Q: The target is a terminase from Bacillales: MEKTNFEKLKIQLLSRIDTDDLLEVKKVNDLIRLHELDAECDTVIDRDGISITIENGKQKFIKSHPSMNEKMKINAQKIALEKSIKFKLKATPAPASTSVEDKQKRGSLI

The starting minibinder is: SHDSEEIYKMFAKEFGDFYSKKQLKAMAEFLGLLIELPEEEQEKNLQEWNEFVDLPEDEMIEKMRKKAEEFRKKLENQ

A model of the two together, with the target as the first chain:
Amino acid sequence: MEKTNFEKLKIQLLSRIDTDDLLEVKKVNDLIRLHELDAECDTVIDRDGISITIENGKQKFIKSHPSMNEKMKINAQKIALEKSIKFKLKATPAPASTSVEDKQKRGSLI
Amino acid sequence: SHDSEEIYKMFAKEFGDFYSKKQLKAMAEFLGLLIELPEEEQEKNLQEWNEFVDLPEDEMIEKMRKKAEEFRKKLENQ
Repeated sequence: MEKTNFEKLKIQLLSRIDTDDLLEVKKVNDLIRLHELDAECDTVIDRDGISITIENGKQKFIKSHPSMNEKMKINAQKIALEKSIKFKLKATPAPASTSVEDKQKRGSLI
Repeated sequence: SHDSEEIYKMFAKEFGDFYSKKQLKAMAEFLGLLIELPEEEQEKNLQEWNEFVDLPEDEMIEKMRKKAEEFRKKLENQ
């Protein structure tokens, strides 16, 4: 569920930003990395168990597993990063840069 | 700050069986303000997070709230 979905998720997220803005691309890449780390924490927690005395549904917080601690930090970072991303199909005109040489006249524009 | 509420909702879904609501709110407030600080301050304060989460509940909540107030004042000063 996690690994394949994250590759497709990355493609979807990239399609929703201005990919000429490399800062936004980096944010999407970082968000995907955080999703991957989050899934790894789930895997460790599932295998180790929560390890403490925990009641299903009625929590008893004796001692958290280190991966649960990491997962909390990761989730806070995911939320902040998601909110900082400018999601749009085509918010800005492409000619804000020199992506191509539209060499019409070569800079002399008269 | 706004992020703190969203972080709490996520924590309550995933960790509500392991931490009390008061702990989760203090944790979410701490992290929601921390991630708005400059990167170098984030790294320093994340080390304190590792110390705080192992404390008894009341002590953990108190220390996280104190730090959150410090973060809030720094953010107001920018």

A: All structures and outcomes here come from computation rather than experiment.

Q: Is predicted binding gained or reduced with glutamate in place of the binder's Asp3 and glycine in place of Glu14?

A: Reduced, and the candidate has no reliable predicted placement. Asp3, in a loop, forms a salt bridge with target Lys83, and Glu14, in helix 1, forms one with target Lys71. Glutamate keeps the charge, while glycine removes it and may loosen the helix.

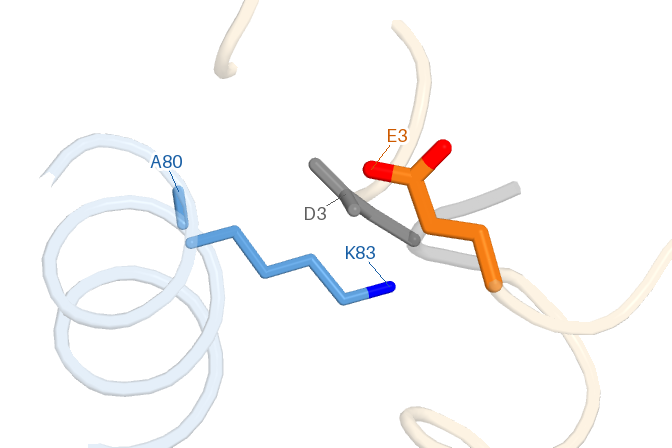
Glutamate (orange) in place of Asp3 (gray), overlaid on the earlier pose, with target Ala80 and Lys83 (blue). Each close-up shows one of several predicted models, with close polar atoms joined by dashes; a bond that most other predictions lack is treated as absent in the text.

Q: With valine in place of Gln23 and tyrosine in place of Leu31, do we lose predicted affinity?

A: Yes, it falls, and no clear binding mode emerges. Both sit in helix 2, where Gln23 makes no lasting target contact but Leu31 rests against target Met72, Lys73 and Ala76. Tyrosine may be too bulky there.

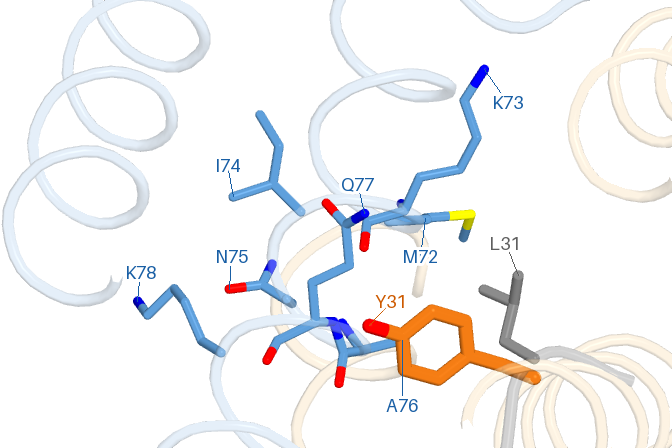
Tyrosine in place of Leu31, overlaid on the earlier pose, with target Met72, Lys73 and Ala76.

Q: Does glutamate in place of Met10, with alanine in place of Ser20, weaken or strengthen the modelled grip?

A: It weakens it, leaving the placement uncertain. Met10 in helix 1 lies against target Asn75 and Ile79, while loop residue Ser20 only grazes target Gln59. A charge beside the nonpolar isoleucine is plausibly costly.

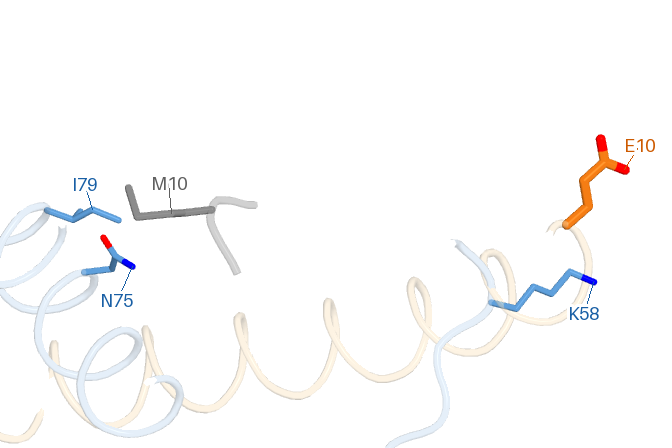
Glutamate in place of Met10, overlaid on the earlier pose, with target Asn75 and Ile79.

Q: Would leucine in place of Met10 and arginine in place of Phe15 make the binder better?

A: Probably not; it looks worse, with no dependable predicted complex. Leucine keeps position 10 nonpolar, but Phe15, also in helix 1, covers target Met68 and Met72, a greasy surface that likely suits arginine poorly.

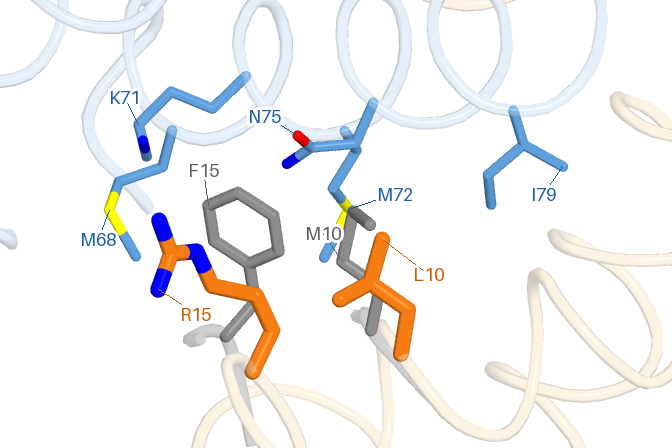
Arginine in place of Phe15 and leucine in place of Met10, with target Met68, Met72 and Ile79.

Q: Assess whether valine in place of Glu14 and asparagine in place of Ser20 damage predicted binding.

A: They do; it suffers, and the docking is unresolved. Ser20 has little contact to lose, but valine cannot keep the salt bridge to target Lys71 and is a poorer helix former, which may contribute.

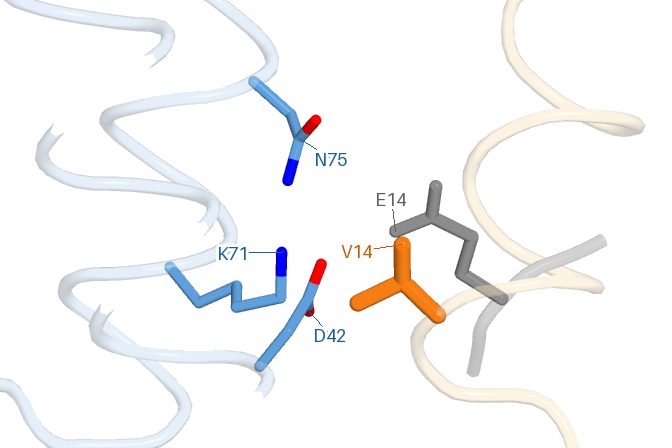
Valine in place of Glu14, with target Asp42, Lys71 and Asn75.

Q: Is computed binding gained or reduced with glutamate in place of both Phe15 and Asp54?

A: Reduced, with no trustworthy new contacts to examine. Asp54 in helix 3 pairs with target Lys63, and glutamate preserves that charge. Trading Phe15's ring for an acid beside the target's methionines seems the harsher mutation.

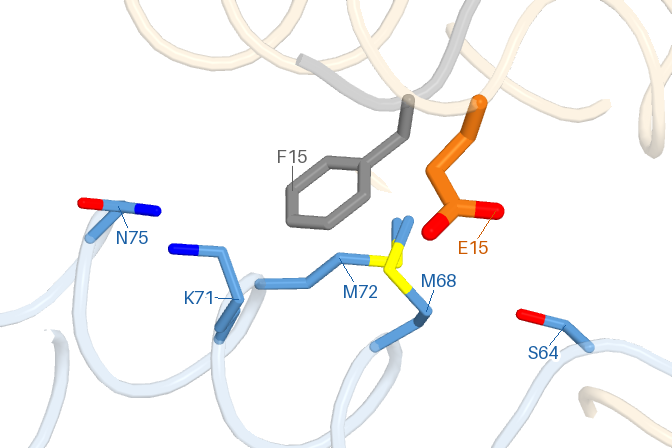
Glutamate in place of Phe15, with target Met68, Lys71 and Met72.

Q: If we put tryptophan in place of Asp3 and tyrosine in place of Phe11, do we lose affinity?

A: Yes, predicted affinity falls, and the binder's position is unclear. Tryptophan gives up the charge pairing with target Lys83, while tyrosine adds a hydroxyl where Phe11 in helix 1 meets target Met72. Either could be responsible.

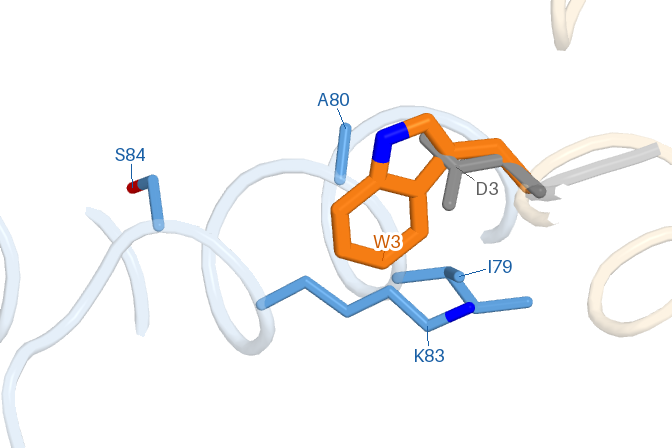
Tryptophan in place of Asp3, overlaid on the earlier pose, with target Ile79 and Lys83.

Q: Do asparagine in place of Glu6 and arginine in place of Asn50 weaken or strengthen the grip?

A: They weaken the predicted grip, and no convincing pose appears. Glu6 in helix 1 touches target Ile79 and pairs with Lys83; Asn50 in helix 3 hydrogen-bonds to target Asn69 and Lys73. Both mutations make the binder more positive near lysines, which is probably unfavorable.

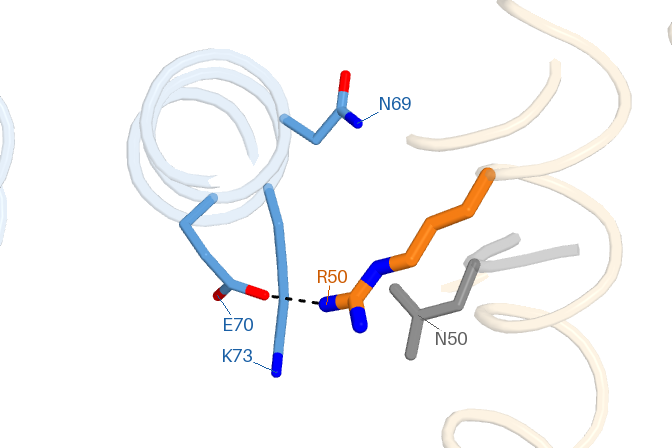
Arginine in place of Asn50, with target Asn69, Glu70 and Lys73.

Q: Would phenylalanine in place of Leu24 and arginine in place of Leu31 improve the binder?

A: Probably not; the prediction is worse and the placement doubtful. Arginine may crowd Leu31's spot against target Met72 and Ala76, and brings its charge near Lys73. Leu24 in helix 2 has no consistent target contact, so any effect there may come through the fold.

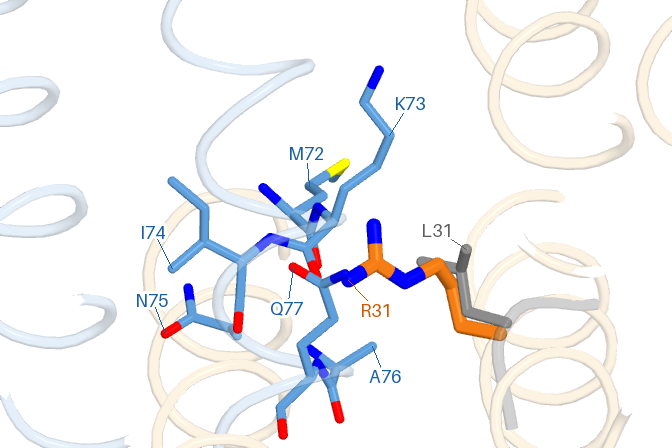
Arginine in place of Leu31, overlaid on the earlier pose, with target Met72, Lys73 and Ala76.

Q: Assess whether aspartate in place of Glu14 and arginine in place of Leu31 damage binding.

A: They do; computed binding suffers, again without a settled pose. The recurring arginine is suspect but never appears alone, and the shorter aspartate may struggle to reach target Lys71.

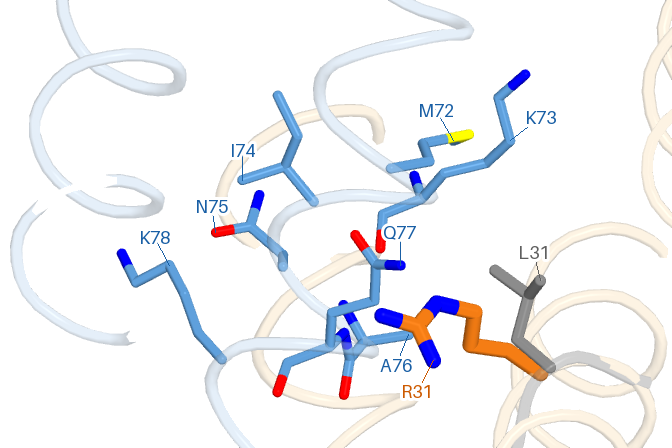
Arginine in place of Leu31, overlaid on the earlier pose, with target Met72 through Lys78.

Q: Is binding gained or reduced with glutamine in place of Phe18 and phenylalanine in place of Tyr19?

A: Predicted binding is reduced and the docking uncertain, so the start remains the best design so far. In this binder loop, Phe18 contacts target Ile50 and Met68, while Tyr19 touches target Met72 and hydrogen-bonds to Ser64. Losing either the first ring or the second's hydroxyl could matter.

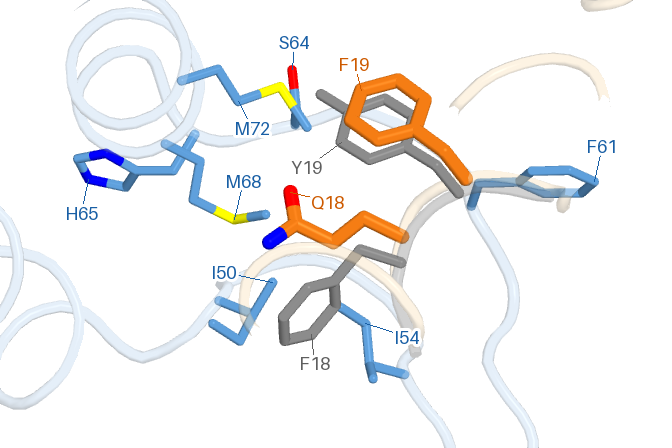
Glutamine in place of Phe18 and phenylalanine in place of Tyr19, overlaid on the earlier pose, with target Ile50, Ser64, Met68 and Met72.

Q: With tyrosine in place of Met27 and threonine in place of Ile35, do we lose affinity?

A: No, predicted affinity rises greatly, and both helix 2 mutations carry forward. Tyr27 lies against target Met72, as methionine does. Ile35 contacts target Ala76 and Ala80, whereas Thr35 contacts Ala80 and Lys83, hydrogen-bonding to the lysine.

The binder also shifts. Phe11 reaches target Ile79, Phe15 reaches target Asn75, and Tyr19 hydrogen-bonds to the backbone of target Met68. Meanwhile, Glu6 loses its salt bridge, Ile7 leaves target Ala76, and Met10 leaves target Asn75. The gain may reflect this overall reseating, and neither mutation can be credited alone.

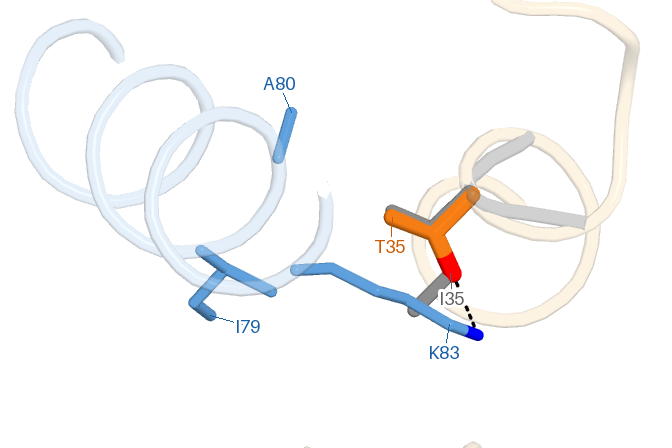
Threonine in place of Ile35, the old binder overlaid on the new pose, with target Ile79, Ala80 and Lys83.

Q: Do tyrosine in place of Thr35 and isoleucine in place of Glu39 weaken or strengthen that design's grip?

A: They greatly weaken the modelled grip, so neither stays. Tyr35 trades the hydrogen bond to target Lys83 for one to Ala76's backbone, and touches Ile79, Ala80 and Lys83. In helix 3, Ile39 rests on target Ser84, which Glu39 only brushes. But the binder moves, separating Phe11 from target Met72, Phe15 from target Asn75, and Leu46 from target Ala76. The large ring may lever the interface out of position.

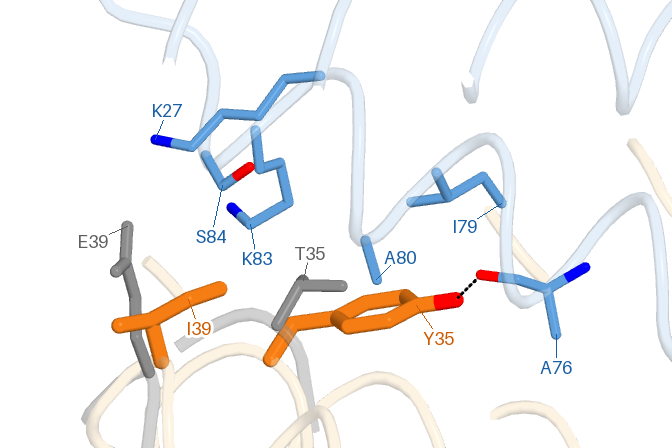
Tyrosine in place of Thr35 and isoleucine in place of Glu39, with target Ala76, Lys83 and Ser84.

Q: Would glutamine in place of Thr35 and tyrosine in place of Trp49 make the binder better?

A: Probably, yes; predicted binding improves, making this the best design so far. Gln35 lies along target Ile79 and Lys83 without threonine's hydrogen bond. In helix 3, Trp49 contacts target Met72, Lys73 and Ala76; Tyr49 gives up Lys73 but adds a hydrogen bond to Met72's backbone. Binder Phe11 gains target Asn75, while Asp3 loses its salt bridge. The new backbone bond may help offset the losses, though the two mutations' effects cannot be separated.

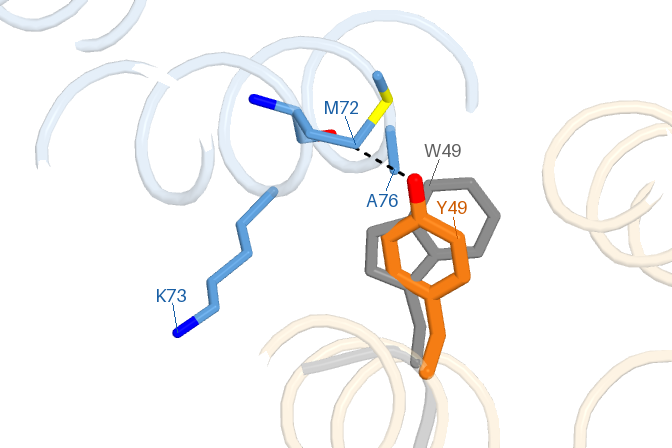
Tyrosine in place of Trp49, with target Met72, Lys73 and Ala76.

Q: Assess whether valine in place of Ile7 and alanine in place of Tyr19 damage this design's binding.

A: They do; predicted binding suffers badly, with no reliable placement. Tyr19 now covers target Met68 and Met72 and hydrogen-bonds to Asn69 and the backbones of Met68 and Asn69. Alanine probably forfeits most of this, while valine shortens helix 1's reach toward target Ile79.

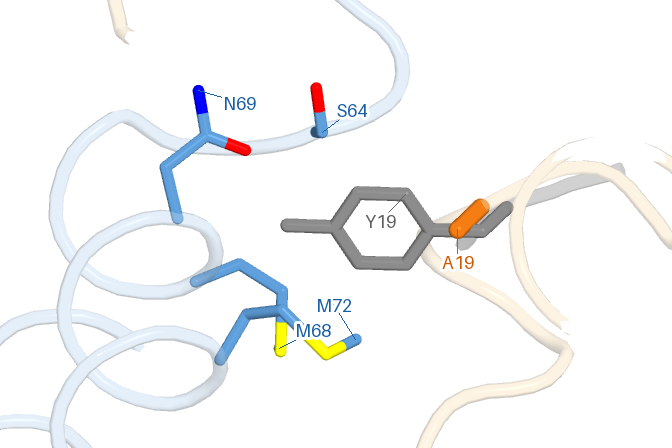
Alanine in place of Tyr19, overlaid on the earlier pose, with target Met68, Asn69 and Met72.

Q: Is computed binding gained or reduced with threonine in place of Phe11 and tryptophan in place of Phe15?

A: Sharply reduced against the best design so far, and the pose is unresolved. Phe11 spans target Met72, Asn75 and Ile79, and Phe15 spans target Met68, Lys71 and Met72. Threonine may underfill one site and tryptophan overfill the other.

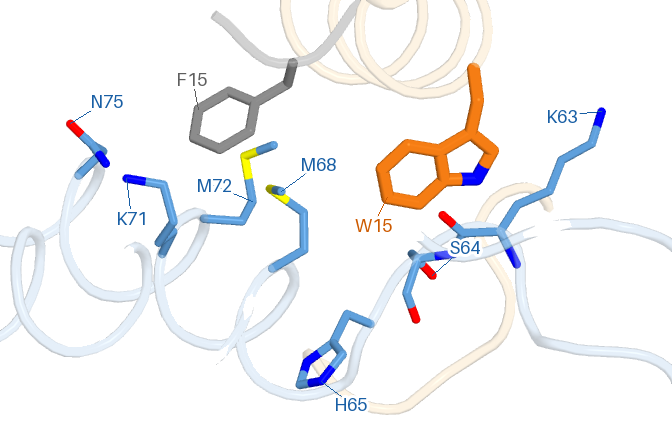
Tryptophan in place of Phe15, overlaid on the earlier pose, with target Met68, Lys71 and Met72.

Q: Which design is best overall?

A: The one carrying Tyr27, Gln35 and Tyr49, which has a confidently modelled interface and far better predicted binding than the start: SHDSEEIYKMFAKEFGDFYSKKQLKAYAEFLGLLQELPEEEQEKNLQEYNEFVDLPEDEMIEKMRKKAEEFRKKLENQ

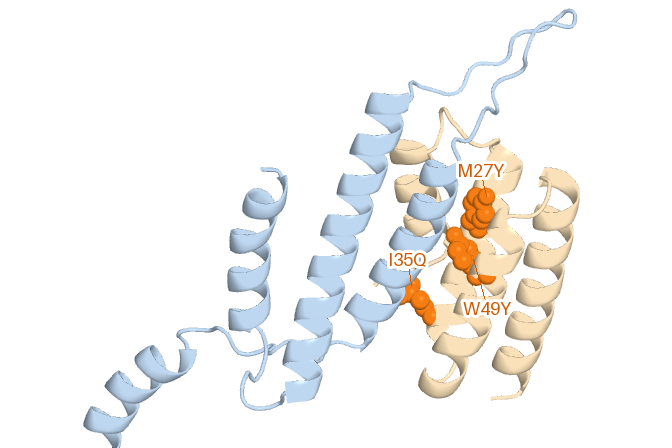
The final complex, with the target pale blue, the binder pale orange, and side chains differing from the start as orange spheres.

Q: What does this target want from a binder?

A: The predictions favor aromatic rings around target Met68 and Met72, supplied by binder Phe11, Phe15, Phe18, Tyr19, Tyr27 and Tyr49, with Tyr19 and Tyr49 also hydrogen-bonding to the target's backbone. Aliphatic side chains extend the contact: Leu31 and Leu46 on target Ala76, Ile7 on target Ile79, and Val53 on target Asn69, Met72 and Lys73. The binder's acidic Glu14 and Asp54 pair with target Lys71 and Lys73, although each also lies near a target acid. At position 35, the favored designs carry a modestly sized polar residue.

Because the mutations come in pairs, individual cautions remain inferences. The predictions favor keeping charges away from binder positions 10, 15 and 31, avoiding bulkier rings at 15, 31 and 35, and preserving Glu14 and the rings at 11, 18 and 19.